Designing a nanobody against an RCC1 and BTB domain-containing protein

The target was RCC1 and BTB domain-containing protein 1-like from Cloeon dipterum, possibly a single domain of it: MRCAVFRAMFLGNWKESNESEQIIEHHSYDAFFAFLKYFYTNEVDLQSDLALELFALAHFYQMTDLQKECLKIIKRGVTVENAASIYDKAVLLAAEELKELVLKFCMEHLAGIVNSDGFKLWNGDVAKDFVLHAAQQGAFKK

The starting binder was a 113-residue nanobody: DVQLVESGGGLVQPGGSLRLSCAASESTFSRYIVAWYRQGPGEQRELVAVIDSVGNAAYADSVKGRFTISRDNAKNMVYLLMSNLRPEDTAVYYCNRLLREPWGQGTQVTVSS

Backbone model:
């Protein structure tokens, strides 16, 4: 598993493109470099937004130790401005640990979350999922 | 910079097969990690298959053994071969680079008798 993902990220033709001129691809480089560093050193040193991309790869390729490291970094980087977007991606990935982490943050900062740009982009299914899970954790008890 | 277009959807009976296509207009497509997603009626969009630049694939548990993702880098194409289709596979299917926006229009797959 580790070797196949490493081969895809490392031996692909990343260096042959003009990616130094394309800002959009810079996160893929950083996530790829962090994965390479993890593969050789067993350590992760990422900014939280790059950790989400690496988390998605680790989750889908079932690399549990890397997933846990990425979750620590994501937890440190969750803000009122980004939490709704991260929740949406957690639902997309069916990543229950990530979803629960972000749900807890959202419940603690609910007023800010519902006014965030990320929340305004939720479709009804994501909003329904959020409300149901928040209610299960007692968000609306009073 | 990359525009991805889905096609190949349609109506099929349970147990049937379809092949979806994901086409790109740019040669850098061969370097991307490409994913297929789907969104069923009343459901959240979910990732179902991933293929890396050299052809290694991974699948969501719900489709393992029934779906096959593949790519033809010479044609800038990624495919999703769906076999033994079930009513619960009914969805709009999307292709995109992993975790990237925006989403295309998708292609409808309907599995019904």
């Amino acid at each position: 598993m580790r070797c196949a993902v490493f081969r895809a990220m490392f031996l692909g033709n990343w260096k042959e493109s003009n990616e130094s001129e394309q800002i959009i691809e810079h996160h893929s480089y950083d996530a790829f470099f962090a994965f390479l560093k993890y593969f050789y050193t067993n350590e992760v040193d990422l900014q939280s937004d790059l950790a989400l991309e690496l988390f998605a790869l680790a989750h889908f390729y079932q690399m549990t130790d890397l997933q846990k490291e990425c979750l620590k970094i994501i937890k440190r980087g969750v803000t009122v401005e980004n939490a709704a977007s991260i929740y949406d991606k957690a639902v997309l990935l069916a990543a229950e640990e990530l979803k629960e982490l972000v749900l807890k943050f959202c419940m603690e900062h609910l007023a800010g979350i519902v006014n965030s740009d990320g929340f305004k982009l939720w479709n009804g299914d994501v909003a329904k999922d959020f409300v149901l899970h928040a209610a299960q954790q007692g968000a609306f008890k009073k | 910079d990359v525009q991805l277009v889905e096609s190949g959807g349609g109506l099929v009976q349970p147990g049937g097969s379809l092949r979806l296509s994901c086409a790109a207009s740019e040669s850098t497509f061969s370097r991307y990690i490409v994913a297929w997603y789907r969104q069923g009626p009343g459901e959240q969009r979910e990732l179902v298959a991933v293929i890396d630049s050299v052809g290694n694939a991974a699948y969501a548990d719900s489709v393992k053994g029934r779906f096959t993702i593949s790519r033809d880098n010479a044609k800038n194409m990624v495919y999703l071969l769906m076999s033994n289709l079930r009513p619960e596979d009914t969805a709009v299917y999307y292709c995109n680079r992993l975790l990237r926006e925006p989403w295309g229009q998708g292609t409808q797959v309907t599995v019904s008798s």

The target site was largely helical, with hydrophobic residues such as F32, L57, F60, Y61 and L92 among polar ones such as H27, E53 and D88. Numbering runs sequentially along each chain, without an antibody scheme. All structures and effects below are model predictions, untested by experiment. Each mutant was compared with the baseline, the best design up to then. The first baseline had no reliable pose on the target.

Mutant 1. The change was Y to R at position 59, in CDR2, where no contacts could be assigned. It was predicted to be harmless but no help. The pose stayed uncertain, and Y59 was kept.

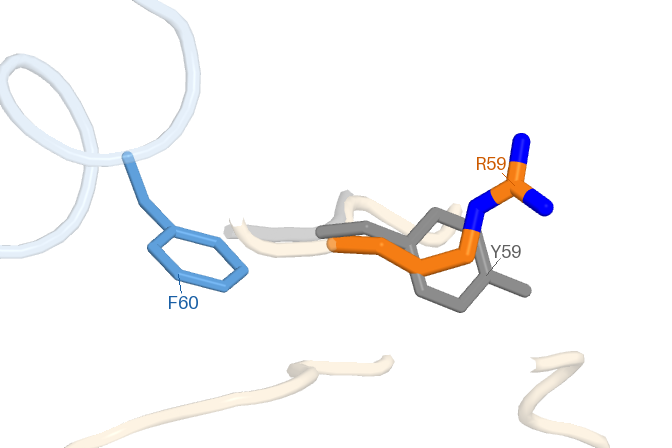
Y to R at position 59 near target F60, with the old side chain gray, the new one orange and target residues blue. Only one of the repeated predictions is pictured each time, with dashes for its possible hydrogen bonds; only those that persist from model to model count as bonds in the text.

Mutant 2. V to R at position 50 replaced a small CDR2 residue whose partners were also unknown. The mutant scored below the baseline and was dropped. Without a dependable pose, contacts could not explain why.

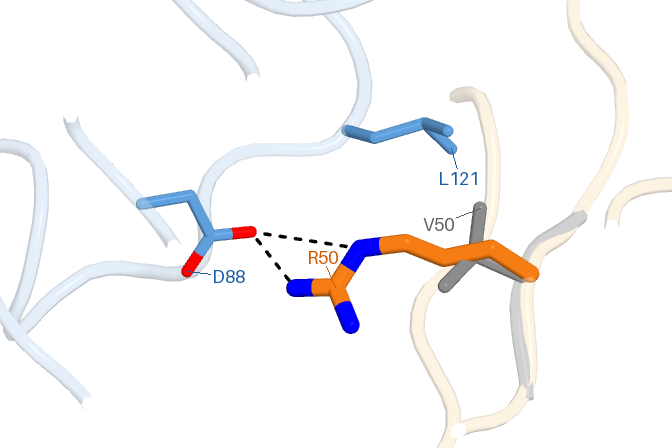
V to R at position 50, with target D88 and L121.

Mutant 3. N to F at position 56 put an aromatic ring in place of a CDR2 amide with no known partner. The score was about level and the pose still unresolved, so N56 stayed.

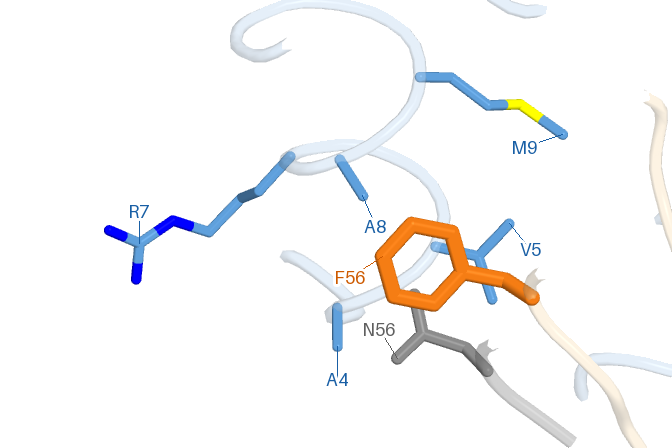
N to F at position 56, with target A4, V5, R7, A8 and M9.

Mutant 4. Y to I at position 32 altered CDR1, where the tyrosine had no assignable contacts. This was predicted to be helpful and became the baseline. A pose emerged, yet binder I32 made no consistent contact with the target. The benefit may have been indirect, perhaps through loop shape.

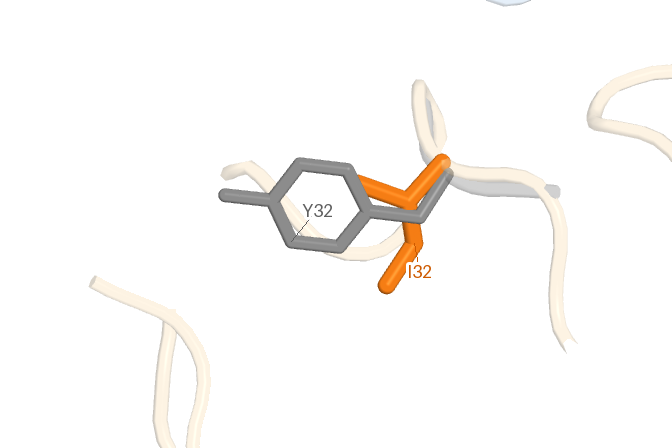
Y to I at position 32, with no target residue close enough to draw.

Mutant 5. V to Y at position 54 enlarged a CDR2 residue that had no persistent target contact. The change was predicted to be neutral. Tyrosine found no lasting partner either, and was not kept.

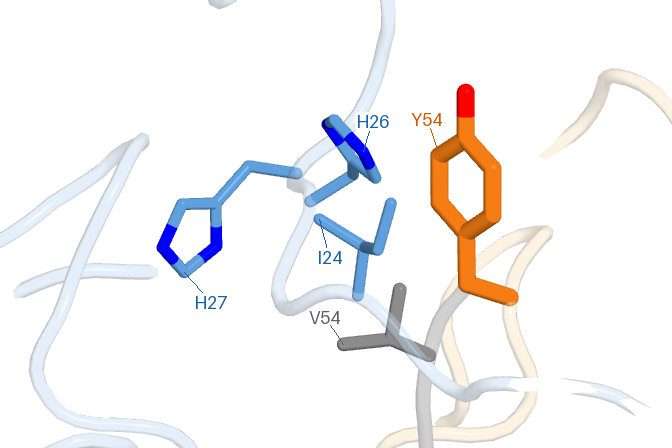
V to Y at position 54, with target I24, H26 and H27.

Mutant 6. I to M at position 33 replaced a CDR1 side chain resting against target L57. It was predicted to destabilize the complex, and the pose became unreliable. Flexible methionine may have fitted less well than compact, branched isoleucine.

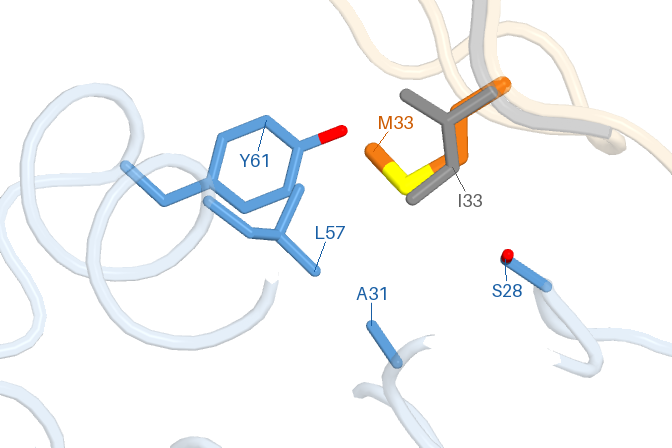
I to M at position 33, with target S28, A31, L57 and Y61.

Mutant 7. L to I at position 99 concerned a CDR3 leucine lying against target L52, A56 and L93. The mutant scored far below the baseline, with no trustworthy pose. Since these amino acids are isomers, the position probably depended on shape as well as hydrophobicity.

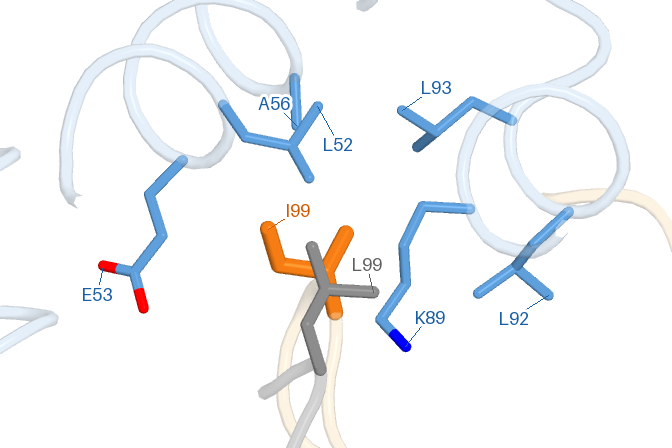
L to I at position 99, with target L52, E53, A56, K89, L92 and L93.

Mutant 8. V to E at position 54 introduced a charge where valine had no regular partner. This was predicted to be harmful, and the pose was no longer clear. Tyrosine had been tolerated, so charge was a likelier cause than size, though no contact showed this.

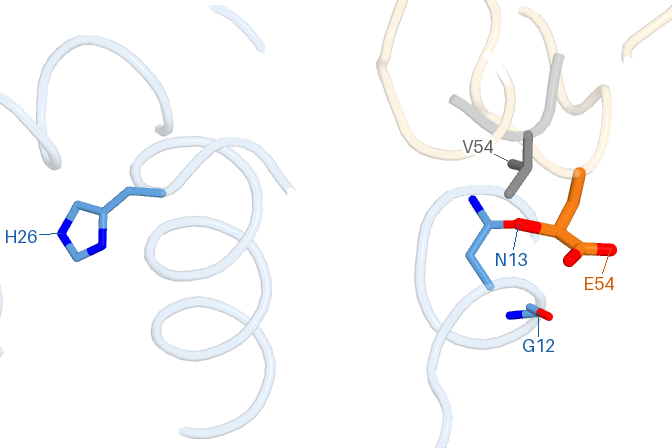
V to E at position 54, with target G12, N13 and H26.

Mutant 9. I to Y at position 33 placed a ring where isoleucine met target L57. The score fell below the baseline, and no firm pose remained. As with methionine, a longer side chain seemed to suit this spot poorly, so I33 stayed.

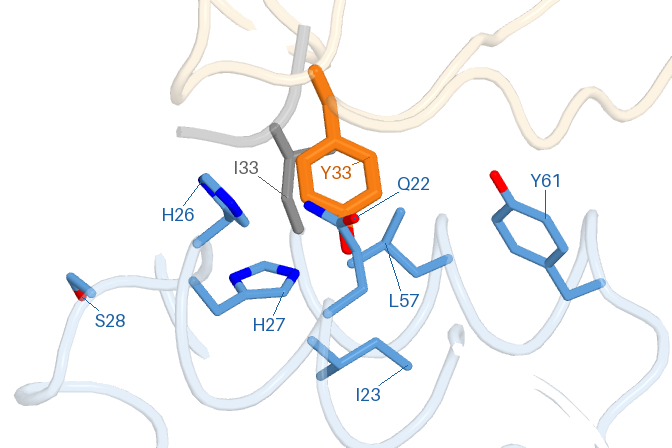
I to Y at position 33, with nearby target residues including H26, H27, L57 and Y61.

Mutant 10. D to L at position 52 removed a CDR2 carboxylate that hydrogen-bonded to target Y61. The change was predicted to stabilize the complex and was carried forward. The leucine packed against target M9 and L57, while binder N56 gained a hydrogen bond to Y61. A nonpolar side chain probably suited these greasy neighbors better than a charge, which is costly to bury.

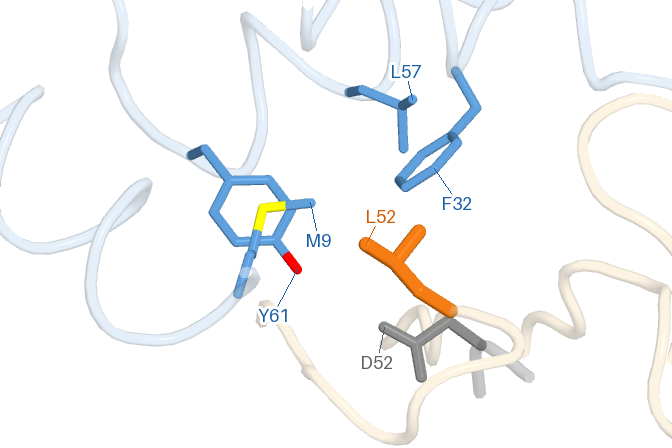
D to L at position 52, with target M9, F32, L57 and Y61.

Mutant 11. L to V at position 52 shortened the side chain touching target M9 and L57. It was predicted to be harmless. Valine leaned on target Y61 instead, and the hydrogen bond between binder N56 and Y61 switched to one involving backbone. The position apparently accepted a smaller hydrophobe, but leucine was retained.

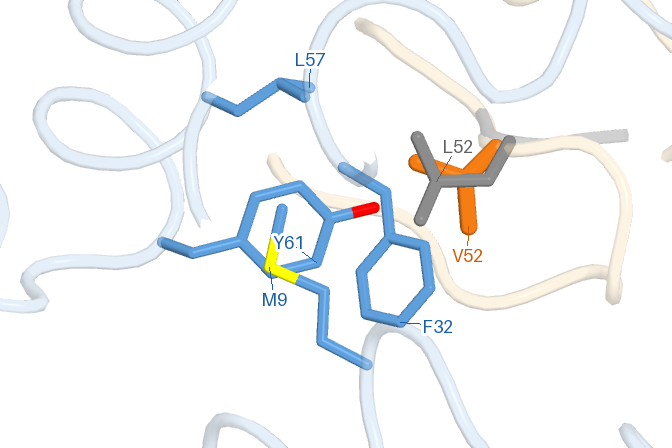
L to V at position 52, with target M9, F32, L57 and Y61.

Mutant 12. L to M at position 52 offered a longer, unbranched chain in place of the leucine beside target M9 and L57. This mutant scored about the same as the baseline. Methionine reached target F32, F35, L57 and Y61, binder R31 touched target H26, and binder N56 again switched to a backbone hydrogen bond. Wider contact brought no gain, suggesting that being nonpolar mattered most here. Leucine stayed.

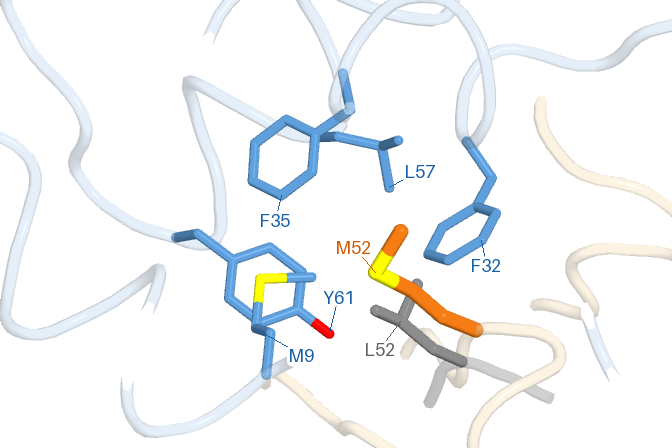
L to M at position 52, with target M9, F32, F35, L57 and Y61.

Mutant 13. L to M at position 98 replaced a CDR3 leucine that covered target A56 and L57. It was predicted to be very harmful, and no credible pose survived. Leucine's branched end may have fitted this helix surface in a way methionine could not.

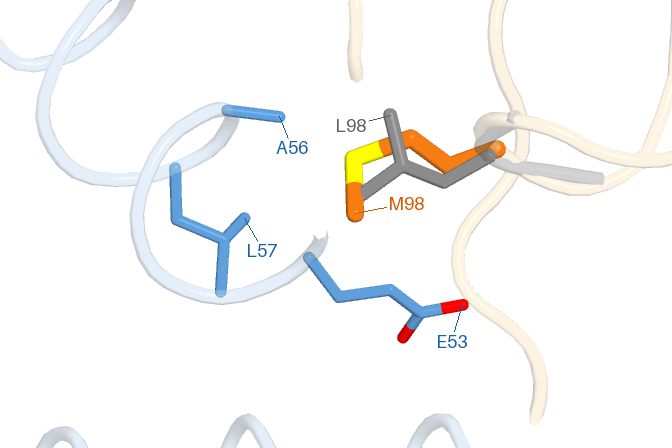
L to M at position 98, with target E53, A56 and L57.

Mutant 14. N to F at position 56 was repeated on the current baseline, where the asparagine touched target M9 and Y61 and hydrogen-bonded to the latter. The mutant scored far lower and lacked a reliable pose. Phenylalanine is bulkier and its ring cannot form that bond. The same change had probably been neutral in mutant 3 because there was no settled interface to disrupt.

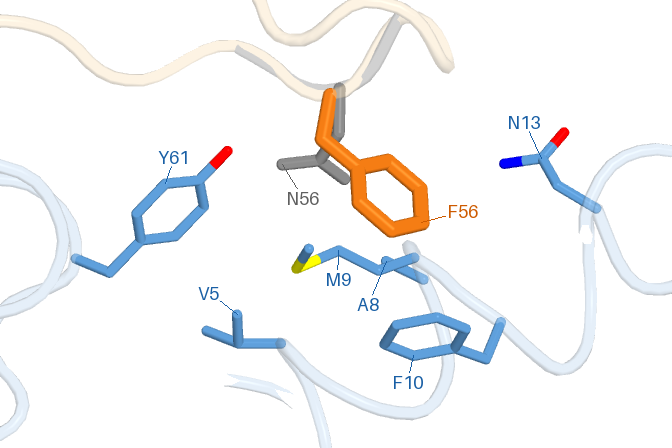
N to F at position 56, with target V5, A8, M9, F10, N13 and Y61.

Mutant 15. V to G at position 54 removed a side chain that now just grazed target M9 and N13. The predicted effect was negligible. Glycine held no steady contact, which suggested that valine had contributed little. The baseline was unchanged.

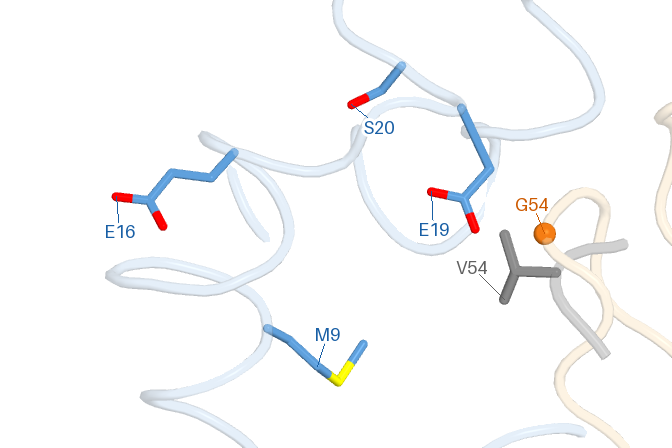
V to G at position 54, with target M9, E16, E19 and S20.

Mutant 16. V to L at position 50 lengthened a CDR2 residue in contact with target F60. The mutant scored above the baseline and replaced it. Leucine touched both L57 and F60 of the target, and binder L52 gained contact with target Y61, although binder A60 lost touch with target F60. The extra carbon probably filled hydrophobic space, a role poorly suited to the arginine tried earlier.

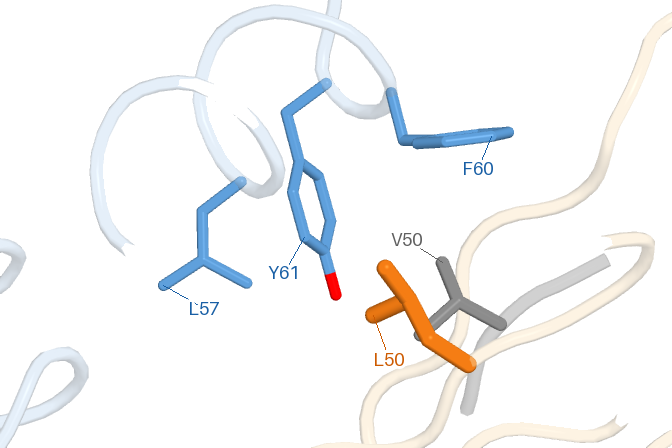
V to L at position 50, with target L57, F60 and Y61.

Mutant 17. L to M at position 99 replaced a leucine nestled among target L52, E53, A56, K89 and L93. This was predicted to destabilize the complex severely, leaving the pose undefined. Together with the isoleucine result, it suggested a pocket closely matched to leucine, which was kept.

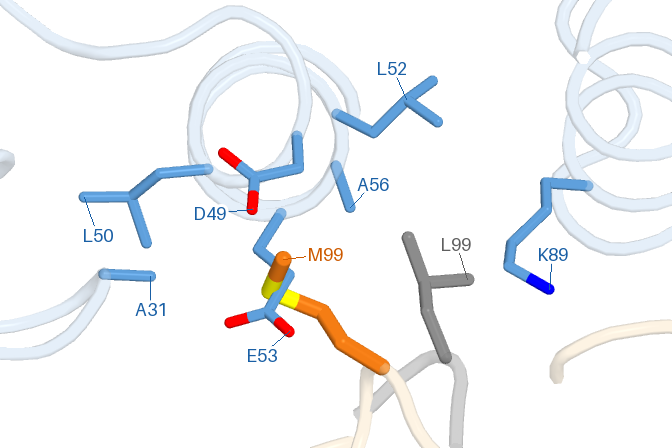
L to M at position 99, with nearby target residues including L52, E53, A56 and K89.

The best design was mutant 16, which combined Y to I at position 32, D to L at position 52 and V to L at position 50. It scored far above the start, with a moderately confident predicted interface.

Its sequence was: DVQLVESGGGLVQPGGSLRLSCAASESTFSRIIVAWYRQGPGEQRELVALILSVGNAAYADSVKGRFTISRDNAKNMVYLLMSNLRPEDTAVYYCNRLLREPWGQGTQVTVSS

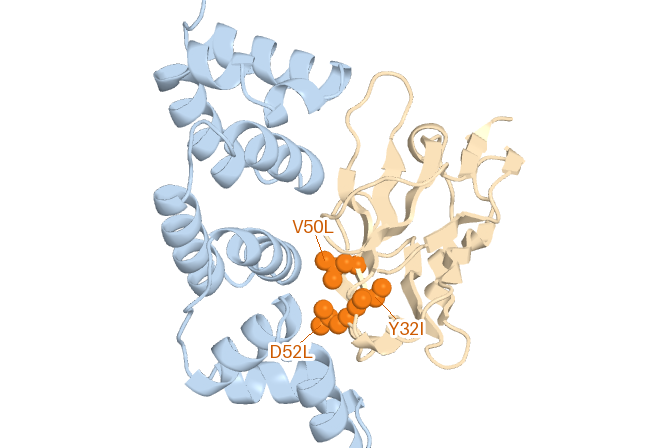
The final complex, with the target pale blue, the binder pale orange and side chains differing from the start as orange spheres.

For this target, the predictions favored aliphatic side chains over the patch formed by target F32, L57, F60 and Y61. That meant isoleucine at binder position 33, leucine at 50, and a hydrophobe at 52, where leucine, valine and methionine scored alike. Binder N56 added a hydrogen bond to target Y61. In CDR3, the predictions favored leucine at both 98 and 99, flanking target A56. Isoleucine was preferred to tyrosine at binder position 32, for reasons the contacts left open.

Other modelled contacts were never probed by a change. Binder Y37, R45, L47 and W103 gathered around target L92, binder R31 and S53 hydrogen-bonded to target H27, and binder Q39 did so to target D125. Binder R100 formed a salt bridge with target E53, while binder E101 sat near the like-charged target D88.

The predictions argued against arginine at binder position 50, aspartate at 52, glutamate at the otherwise tolerant 54, and phenylalanine at 56 once the interface had formed. They also disfavored methionine or tyrosine at 33, and even conservative replacements for the leucines at 98 and 99.